Side chain swaps in a minibinder against an Rrf2 family protein

This site on an Rrf2 family protein from Bacillales poses a problem of mixed chemistry: acidic, basic and nonpolar side chains lie close together on its helices and loops, so a group that suits one neighbor may sit badly with the next.

Target sequence: MRIKSGVEQALSILVILATQSEEQPVKSDIISARLKVSPSYLKKVMRKLVVNQLIASVSGNQGGFSLARPADQITMLDILDAIEGTDPFLQVDGLIQSVFPETELAVKGEELFTEVFLEAQMSYRKTLQTVTLEAILEQTIGTSDFRLVDWNKEMGKQDILALQSVNWRNEQ

The starting binder has 68 residues and meets the site with helices 1 and 3: SMTKPEKEKYVEYFILSLYDAFKKGEKVDPDDVRGLLRAAEALGSKRAIQEAKFLLKQVEKRIAEDAQ

Folding the sequences together gives this model.
Amino acid sequence: MRIKSGVEQALSILVILATQSEEQPVKSDIISARLKVSPSYLKKVMRKLVVNQLIASVSGNQGGFSLARPADQITMLDILDAIEGTDPFLQVDGLIQSVFPETELAVKGEELFTEVFLEAQMSYRKTLQTVTLEAILEQTIGTSDFRLVDWNKEMGKQDILALQSVNWRNEQ
Amino acid sequence: SMTKPEKEKYVEYFILSLYDAFKKGEKVDPDDVRGLLRAAEALGSKRAIQEAKFLLKQVEKRIAEDAQ
């Protein structure tokens, strides 16, 4: 099983929006250009994030996208579910039952196989639930004040480079 | 008022939290799990239903084993 590439794109979008220093939403063209993804593909990922209430869309000339919730209320599980959906990890349609010689064994066998995958599913989902977007940003940047970039300015890239070139006094 | 997807996320959140507590050896009240299962069933949340049923089975098994 492989996590879809949309998850990495969703993570990247959320980092852009979480680090936005101004209250003005980040324009979609800026996001598309920074991530080097086509506008049509970006639209698909953004729609999933809007539907799952991780980002908000603002219409109009000064519109764009912003976080729908604070970064400490967005978990890695929220992001995975928004992109991958909420179907069970293992889809069972009764095929397993057909390879046992009698009904009681077939039911027991299917339950045991299903439970192994269900326990694995719950374990990885719990791990992702415990990690917030804010926690990752604080560990990465070294401060809880991570709103340091205005992505809508032509100097947004220079602002990021300046932050990376500054030797942070409180290294991680 | 919460939407159906919001309710589903909260139900799943609590199921996973109780599962984590159970795995750590903490006492989990089966009535709490039954309540979450009923909520998952009312929402039609297939994954949440499966997870709640699994957790309930594990909790009840431990209670039965501790009573022996």

All structures and outcomes here are computed predictions, with no affinity measurements behind them. Each candidate makes one or more swaps in the binder and is compared with the running best, initially the starting design.

1. Problem: Binder Lys9, on helix 1, lies near the like charge of target Arg69. What does K9R do? Solution: Predicted affinity is higher, and this candidate becomes the running best. Arg9 remains near target Arg69 but now packs against it and Asp78, forms a salt bridge with Asp78 and hydrogen bonds to the Gln73 backbone. Elsewhere, binder Arg47 gains a hydrogen bond and Lys23 loses a salt bridge. Reaching the target's acid probably outweighs the nearby repulsion.

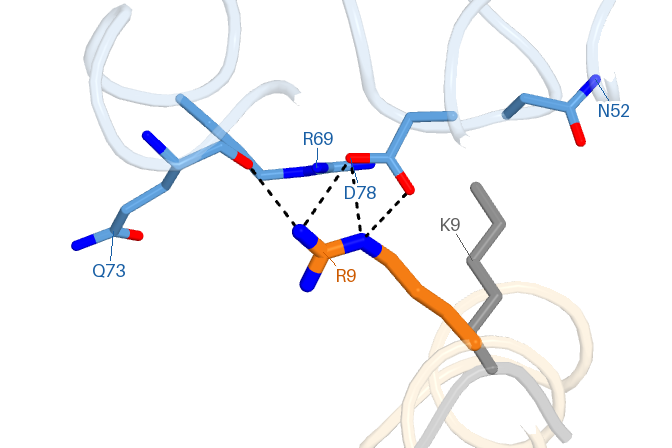
K9R is shown with the old side chain gray, the new one orange, and target Arg69, Gln73 and Asp78 blue. Only one of the repeated predictions is pictured each time, with dashes for its possible hydrogen bonds; the text follows the consensus of the predictions, so the two can differ.

2. Problem: Binder Lys46, on helix 3, rests against target Pro88. How does K46G fare? Solution: Predicted affinity is about the same, so the running best stands. Glycine makes no lasting contact with the target, which suggests that the lysine's touch on this loop contributes little.

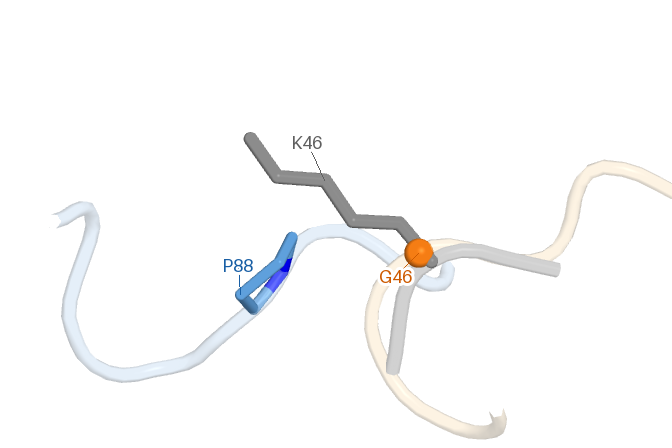
K46G is shown beside target Pro88.

3. Problem: On helix 3, binder Glu51 hydrogen bonds to target Gln121, touches Met122 and pairs with Arg125, while binder Lys57 pairs with target Glu111 and Glu115. What follows from E51K/K57R? Solution: The candidate has far lower predicted affinity and is dropped. It cannot be placed reliably on the target, so its contacts are unknown. A positive charge facing target Arg125 is the likelier culprit, although the swaps are not tested separately.

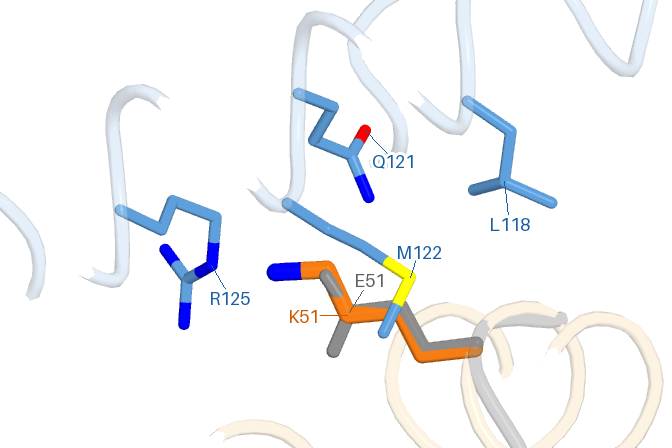
E51K is laid onto the earlier design's pose, near target Gln121, Met122 and Arg125.

4. Problem: Binder Arg9 contacts target Arg69, Gln73 and Asp78, and binder Lys46 touches target Pro88. What is the effect of R9L/K46I? Solution: Predicted affinity is lower, and neither swap is kept. Leu9 lies against target Asp81 and Thr86, while Ile46 retains the proline contact. Losing the arginine's salt bridge and hydrogen bond is a plausible cause, but the isoleucine may share responsibility.

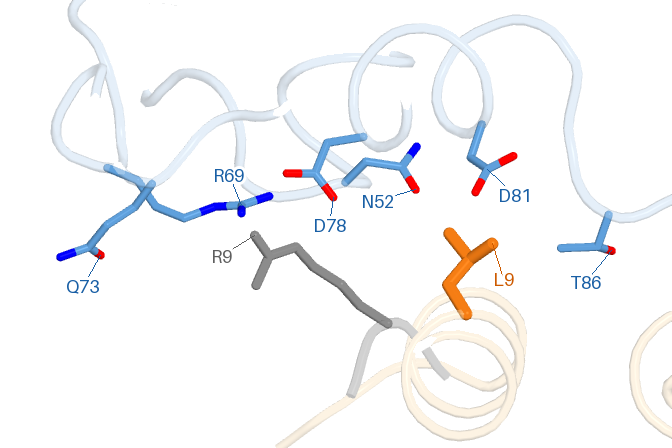
R9L appears among target Arg69, Gln73, Asp78, Asp81 and Thr86.

5. Problem: Binder Leu16, on helix 1, nestles against target Met122, Arg125 and Gln129. How does L16M compare? Solution: Methionine gives lower predicted affinity, so leucine stays. Met16 still touches target Arg125 and Gln129 but trades Met122 for Leu77. Both side chains are nonpolar, so the branched shape of leucine may simply fit better than a longer, more flexible chain.

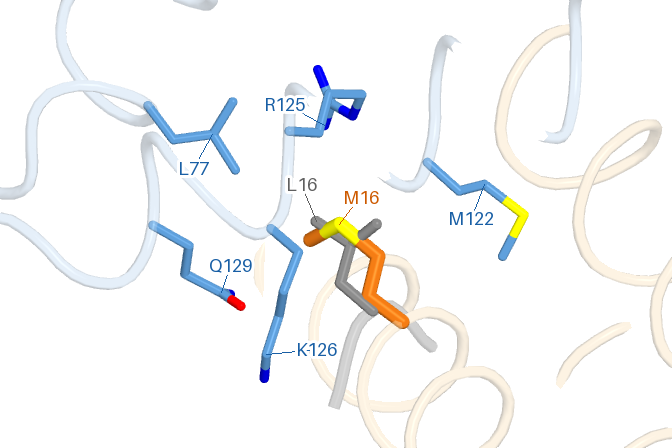
L16M is drawn with target Leu77, Met122, Arg125 and Gln129.

6. Problem: Binder Phe54, on helix 3, lies across target Glu115, Leu118, Glu119 and Met122. What happens with F54R? Solution: Predicted affinity is far lower, and the running best is unchanged. No dependable bound arrangement emerges. Arginine could in principle pair with the glutamates, but this patch probably needs a ring to cover its leucine and methionine.

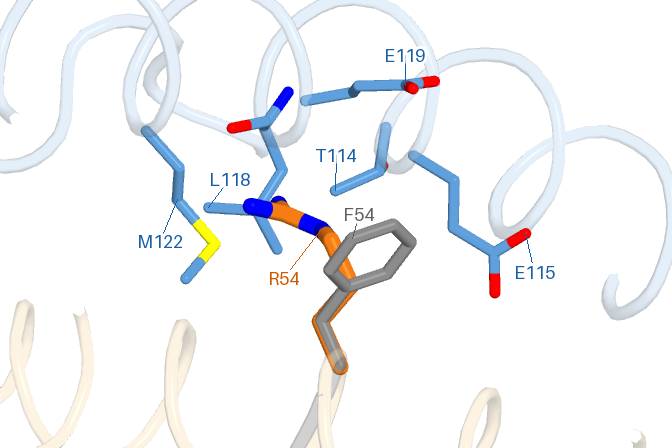
F54R is laid onto the earlier design's pose, by target Glu115, Leu118, Glu119 and Met122.

7. Problem: Binder Tyr19, on helix 1, touches target Met122. What comes of Y19F, which removes its hydroxyl? Solution: The swap is carried forward, with higher predicted affinity. Phe19 contacts target Glu119 and Ser123 as well as Met122, and binder Lys23 regains its salt bridge to target Glu119. Without a polar tip to accommodate, the ring may settle more closely against the target helix.

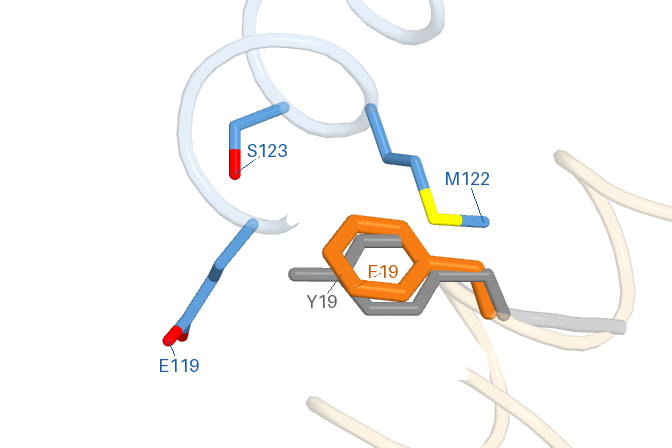
Y19F is shown against target Glu119, Met122 and Ser123.

8. Problem: Binder Glu6, on helix 1, leans on target Gln53. What does E6D do? Solution: There is little change in predicted affinity, and Glu6 stays. The shorter Asp6 gives up that contact for a salt bridge with target Arg69. The exchange appears roughly even, so a new ion pair need not bring a gain.

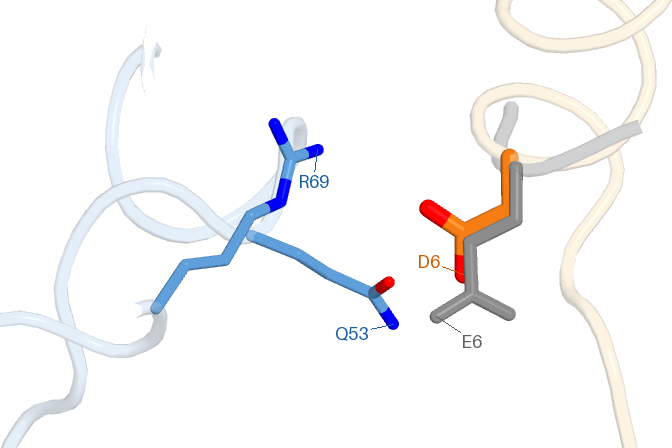
E6D appears with target Gln53 and Arg69.

9. Problem: Binder Arg47, on helix 3, pairs with target Asp81, hydrogen bonds to the Gly85 backbone and touches Thr86, Pro88, Gln121 and the like-charged Arg125. How does R47W fare? Solution: Predicted affinity is lower, so arginine remains. Trp47 lies along target Thr86, Asp87, Pro88 and Gln121 without either polar link, and binder Arg9 loses its bond to target Gln73. The ring's packing apparently cannot repay these losses.

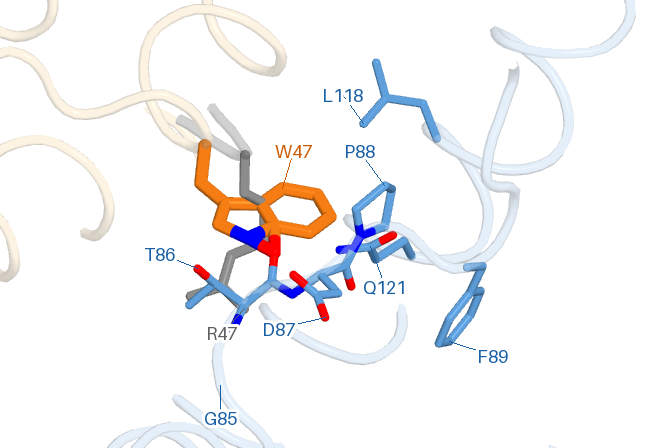
R47W is drawn beside target Gly85, Thr86, Asp87, Pro88 and Gln121.

10. Problem: On helix 1, binder Glu8 has no persistent target contact, and binder Ser17 only grazes target Lys126 and Gln129. What results from E8Q/S17D? Solution: With higher predicted affinity, this candidate becomes the running best. Asp17 forms a salt bridge with target Lys126 and a hydrogen bond with Gln129. Binder Gln8 brushes target Thr86, and binder Tyr13 gains contact with target Thr75. The aspartate's links are a likely explanation, though neither swap can be credited alone.

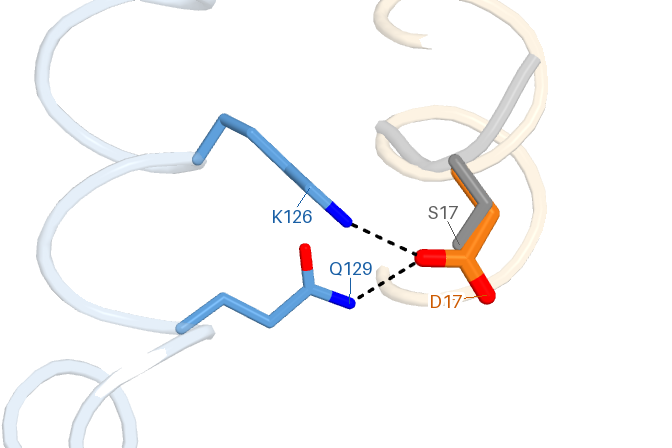
S17D is shown facing target Lys126 and Gln129.

11. Problem: Binder Glu12, on helix 1, forms a salt bridge with target Arg125 and sits near Asp81. What is the effect of E12T? Solution: Predicted affinity is higher, and the swap is kept. Thr12 only skims target Leu77, Asp81 and Arg125, while binder Arg47 gains hydrogen bonds to the backbone of target Gly85 and Thr86. Relieving repulsion between the two acids may be worth more than the lost salt bridge.

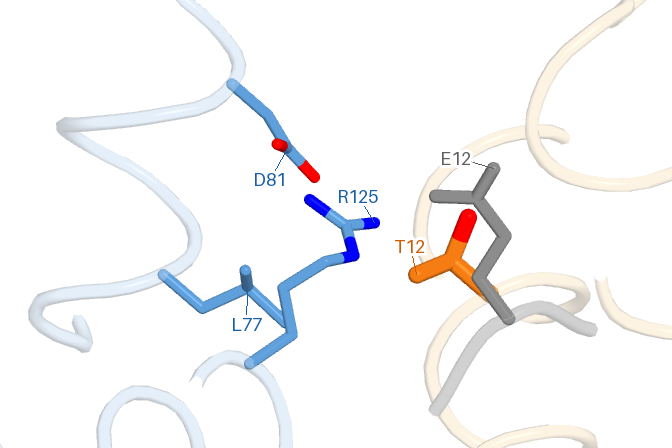
E12T appears near target Leu77, Asp81 and Arg125.

12. Problem: Binder Glu51 contacts target Gln121 and Met122 and pairs with Arg125. How does E51Q compare? Solution: The amide gives lower predicted affinity and is set aside. Gln51 keeps the hydrogen bond to target Gln121 and the contact with Met122, but the salt bridge is gone. Since the side chains are nearly the same size, the negative charge itself probably matters.

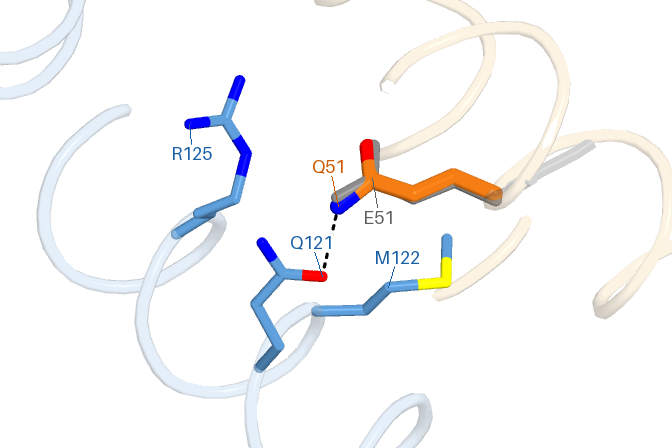
E51Q is drawn with target Gln121, Met122 and Arg125.

13. Problem: Binder Asp20, on helix 1, lies against target Lys126. What happens with D20A? Solution: Predicted affinity holds about level, and the running best keeps Asp20. Alanine touches the same lysine. An acid seems dispensable here, perhaps because binder Asp17 already supplies a partner for that charge.

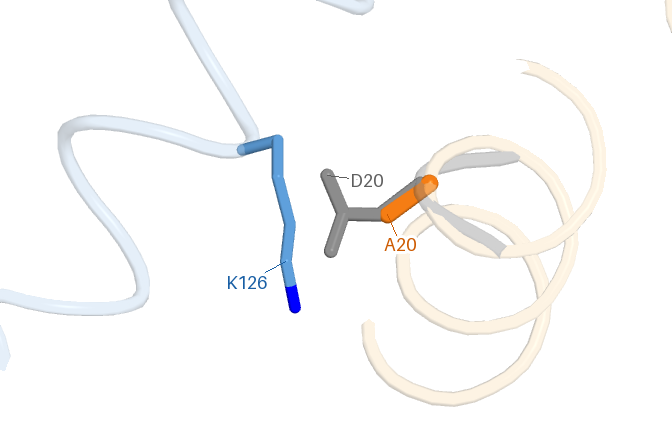
D20A is shown next to target Lys126.

14. Problem: Binder Glu6 still rests on target Gln53. What does E6T do? Solution: The candidate is essentially tied in predicted affinity and is not adopted. Thr6 hydrogen bonds to target Gln53, and binder Gln8 settles against target Thr86. Together with E6D, this suggests a position that accepts several polar side chains.

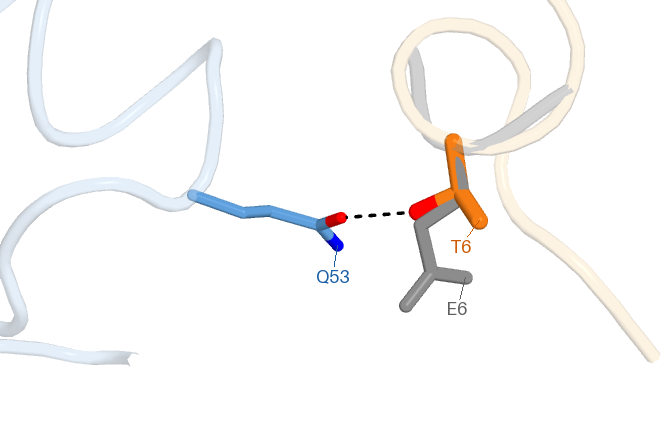
E6T appears beside target Gln53.

15. Problem: Binder Phe19 touches target Glu119, Met122 and Ser123, and binder Phe54 covers target Glu115, Leu118, Glu119 and Met122. What follows from F19Y/F54Y? Solution: Predicted affinity is lower, so both phenylalanines stay. Each tyrosine hydrogen bonds to target Glu119, and Tyr19 also bonds to target Ser123, but Tyr54 loses contact with target Met122. The new bonds may not repay the cost of taking the hydroxyls out of water. Y19F implicates position 19, while the share of position 54 is unresolved.

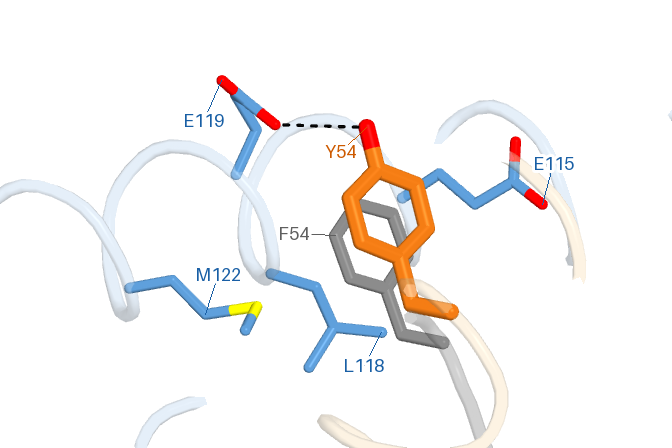
F54Y is drawn against target Glu115, Leu118, Glu119 and Met122.

16. Problem: Binder Arg9 pairs with target Asp78, touches Arg69 and bonds to the Gln73 backbone. How does R9K fare? Solution: Predicted affinity hardly moves, and Arg9 is retained. Lys9 lacks the backbone bond but, unlike in the starting design, forms the salt bridge with target Asp78. That pairing may matter more than which base provides it, though the contacts do not explain why lysine now makes it.

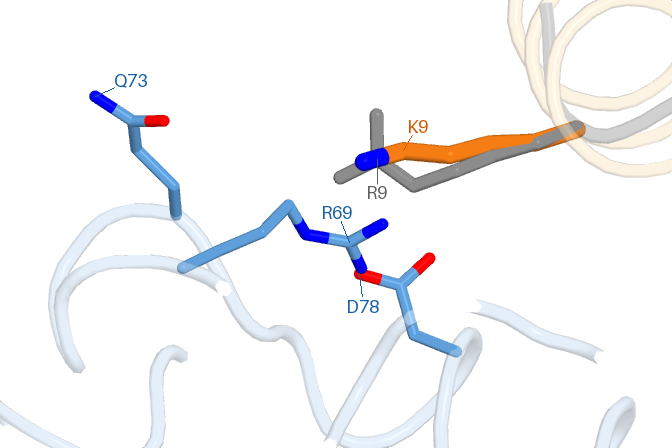
R9K is shown among target Arg69, Gln73 and Asp78.

17. Problem: Binder Leu16 now packs against target Met122, Arg125 and Lys126. What comes of L16P? Solution: Far lower predicted affinity rules the swap out. Pro16 touches only target Lys126, and binder Phe19 and Phe54 lose contact with target Ser123 and Glu119, respectively. Proline lacks the backbone amide hydrogen that a helix uses, so it probably distorts helix 1 as well as removing packing.

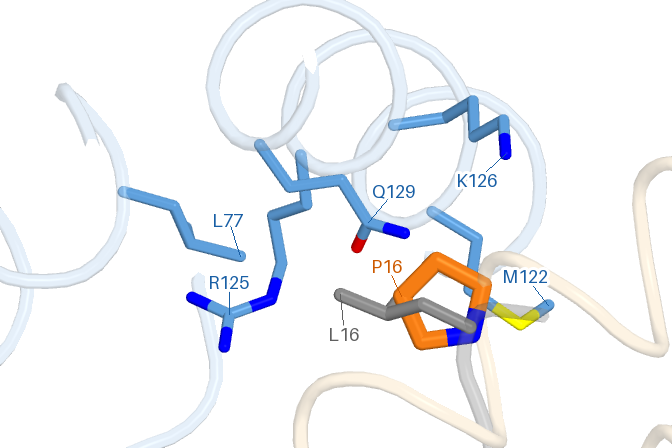
L16P appears with target Met122, Arg125 and Lys126.

The best design overall carries E8Q/K9R/E12T/S17D/Y19F, and its predicted affinity is far higher than that of the start, with a confidently modelled interface.

Final sequence: SMTKPEKQRYVTYFILDLFDAFKKGEKVDPDDVRGLLRAAEALGSKRAIQEAKFLLKQVEKRIAEDAQ

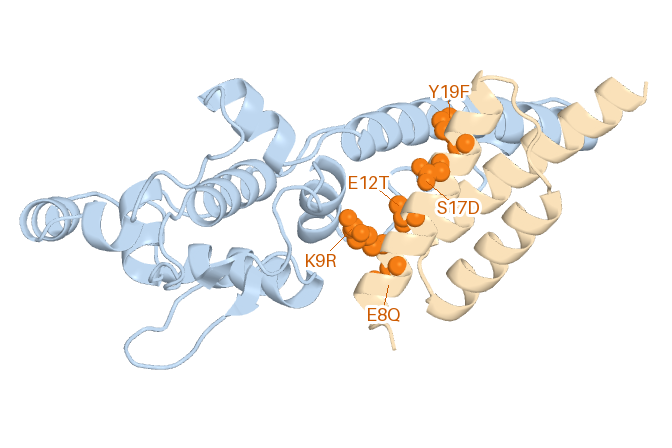
The whole final complex is shown with the target pale blue, the binder pale orange and the side chains that differ from the start as orange spheres.

The predictions favor a nonpolar center around target Met122, built from binder Leu16, Phe19 and Phe54. Around it they favor matched charges: binder Glu51 against target Arg125, binder Arg47 against target Asp81 and the neighboring loop backbone, and a base at binder position 9 that reaches target Asp78. Binder Asp17, tested only alongside Gln8, appears to suit target Lys126. At binder position 12, near target Asp81, a small neutral threonine is preferred to glutamate. Binder positions 6, 20 and 46 tolerate the single swaps tried.

The predictions disfavor removing the charge at binder positions 47 or 51, putting arginine at 54, adding a hydroxyl to the ring at 19, and replacing Leu16 with methionine or, above all, proline.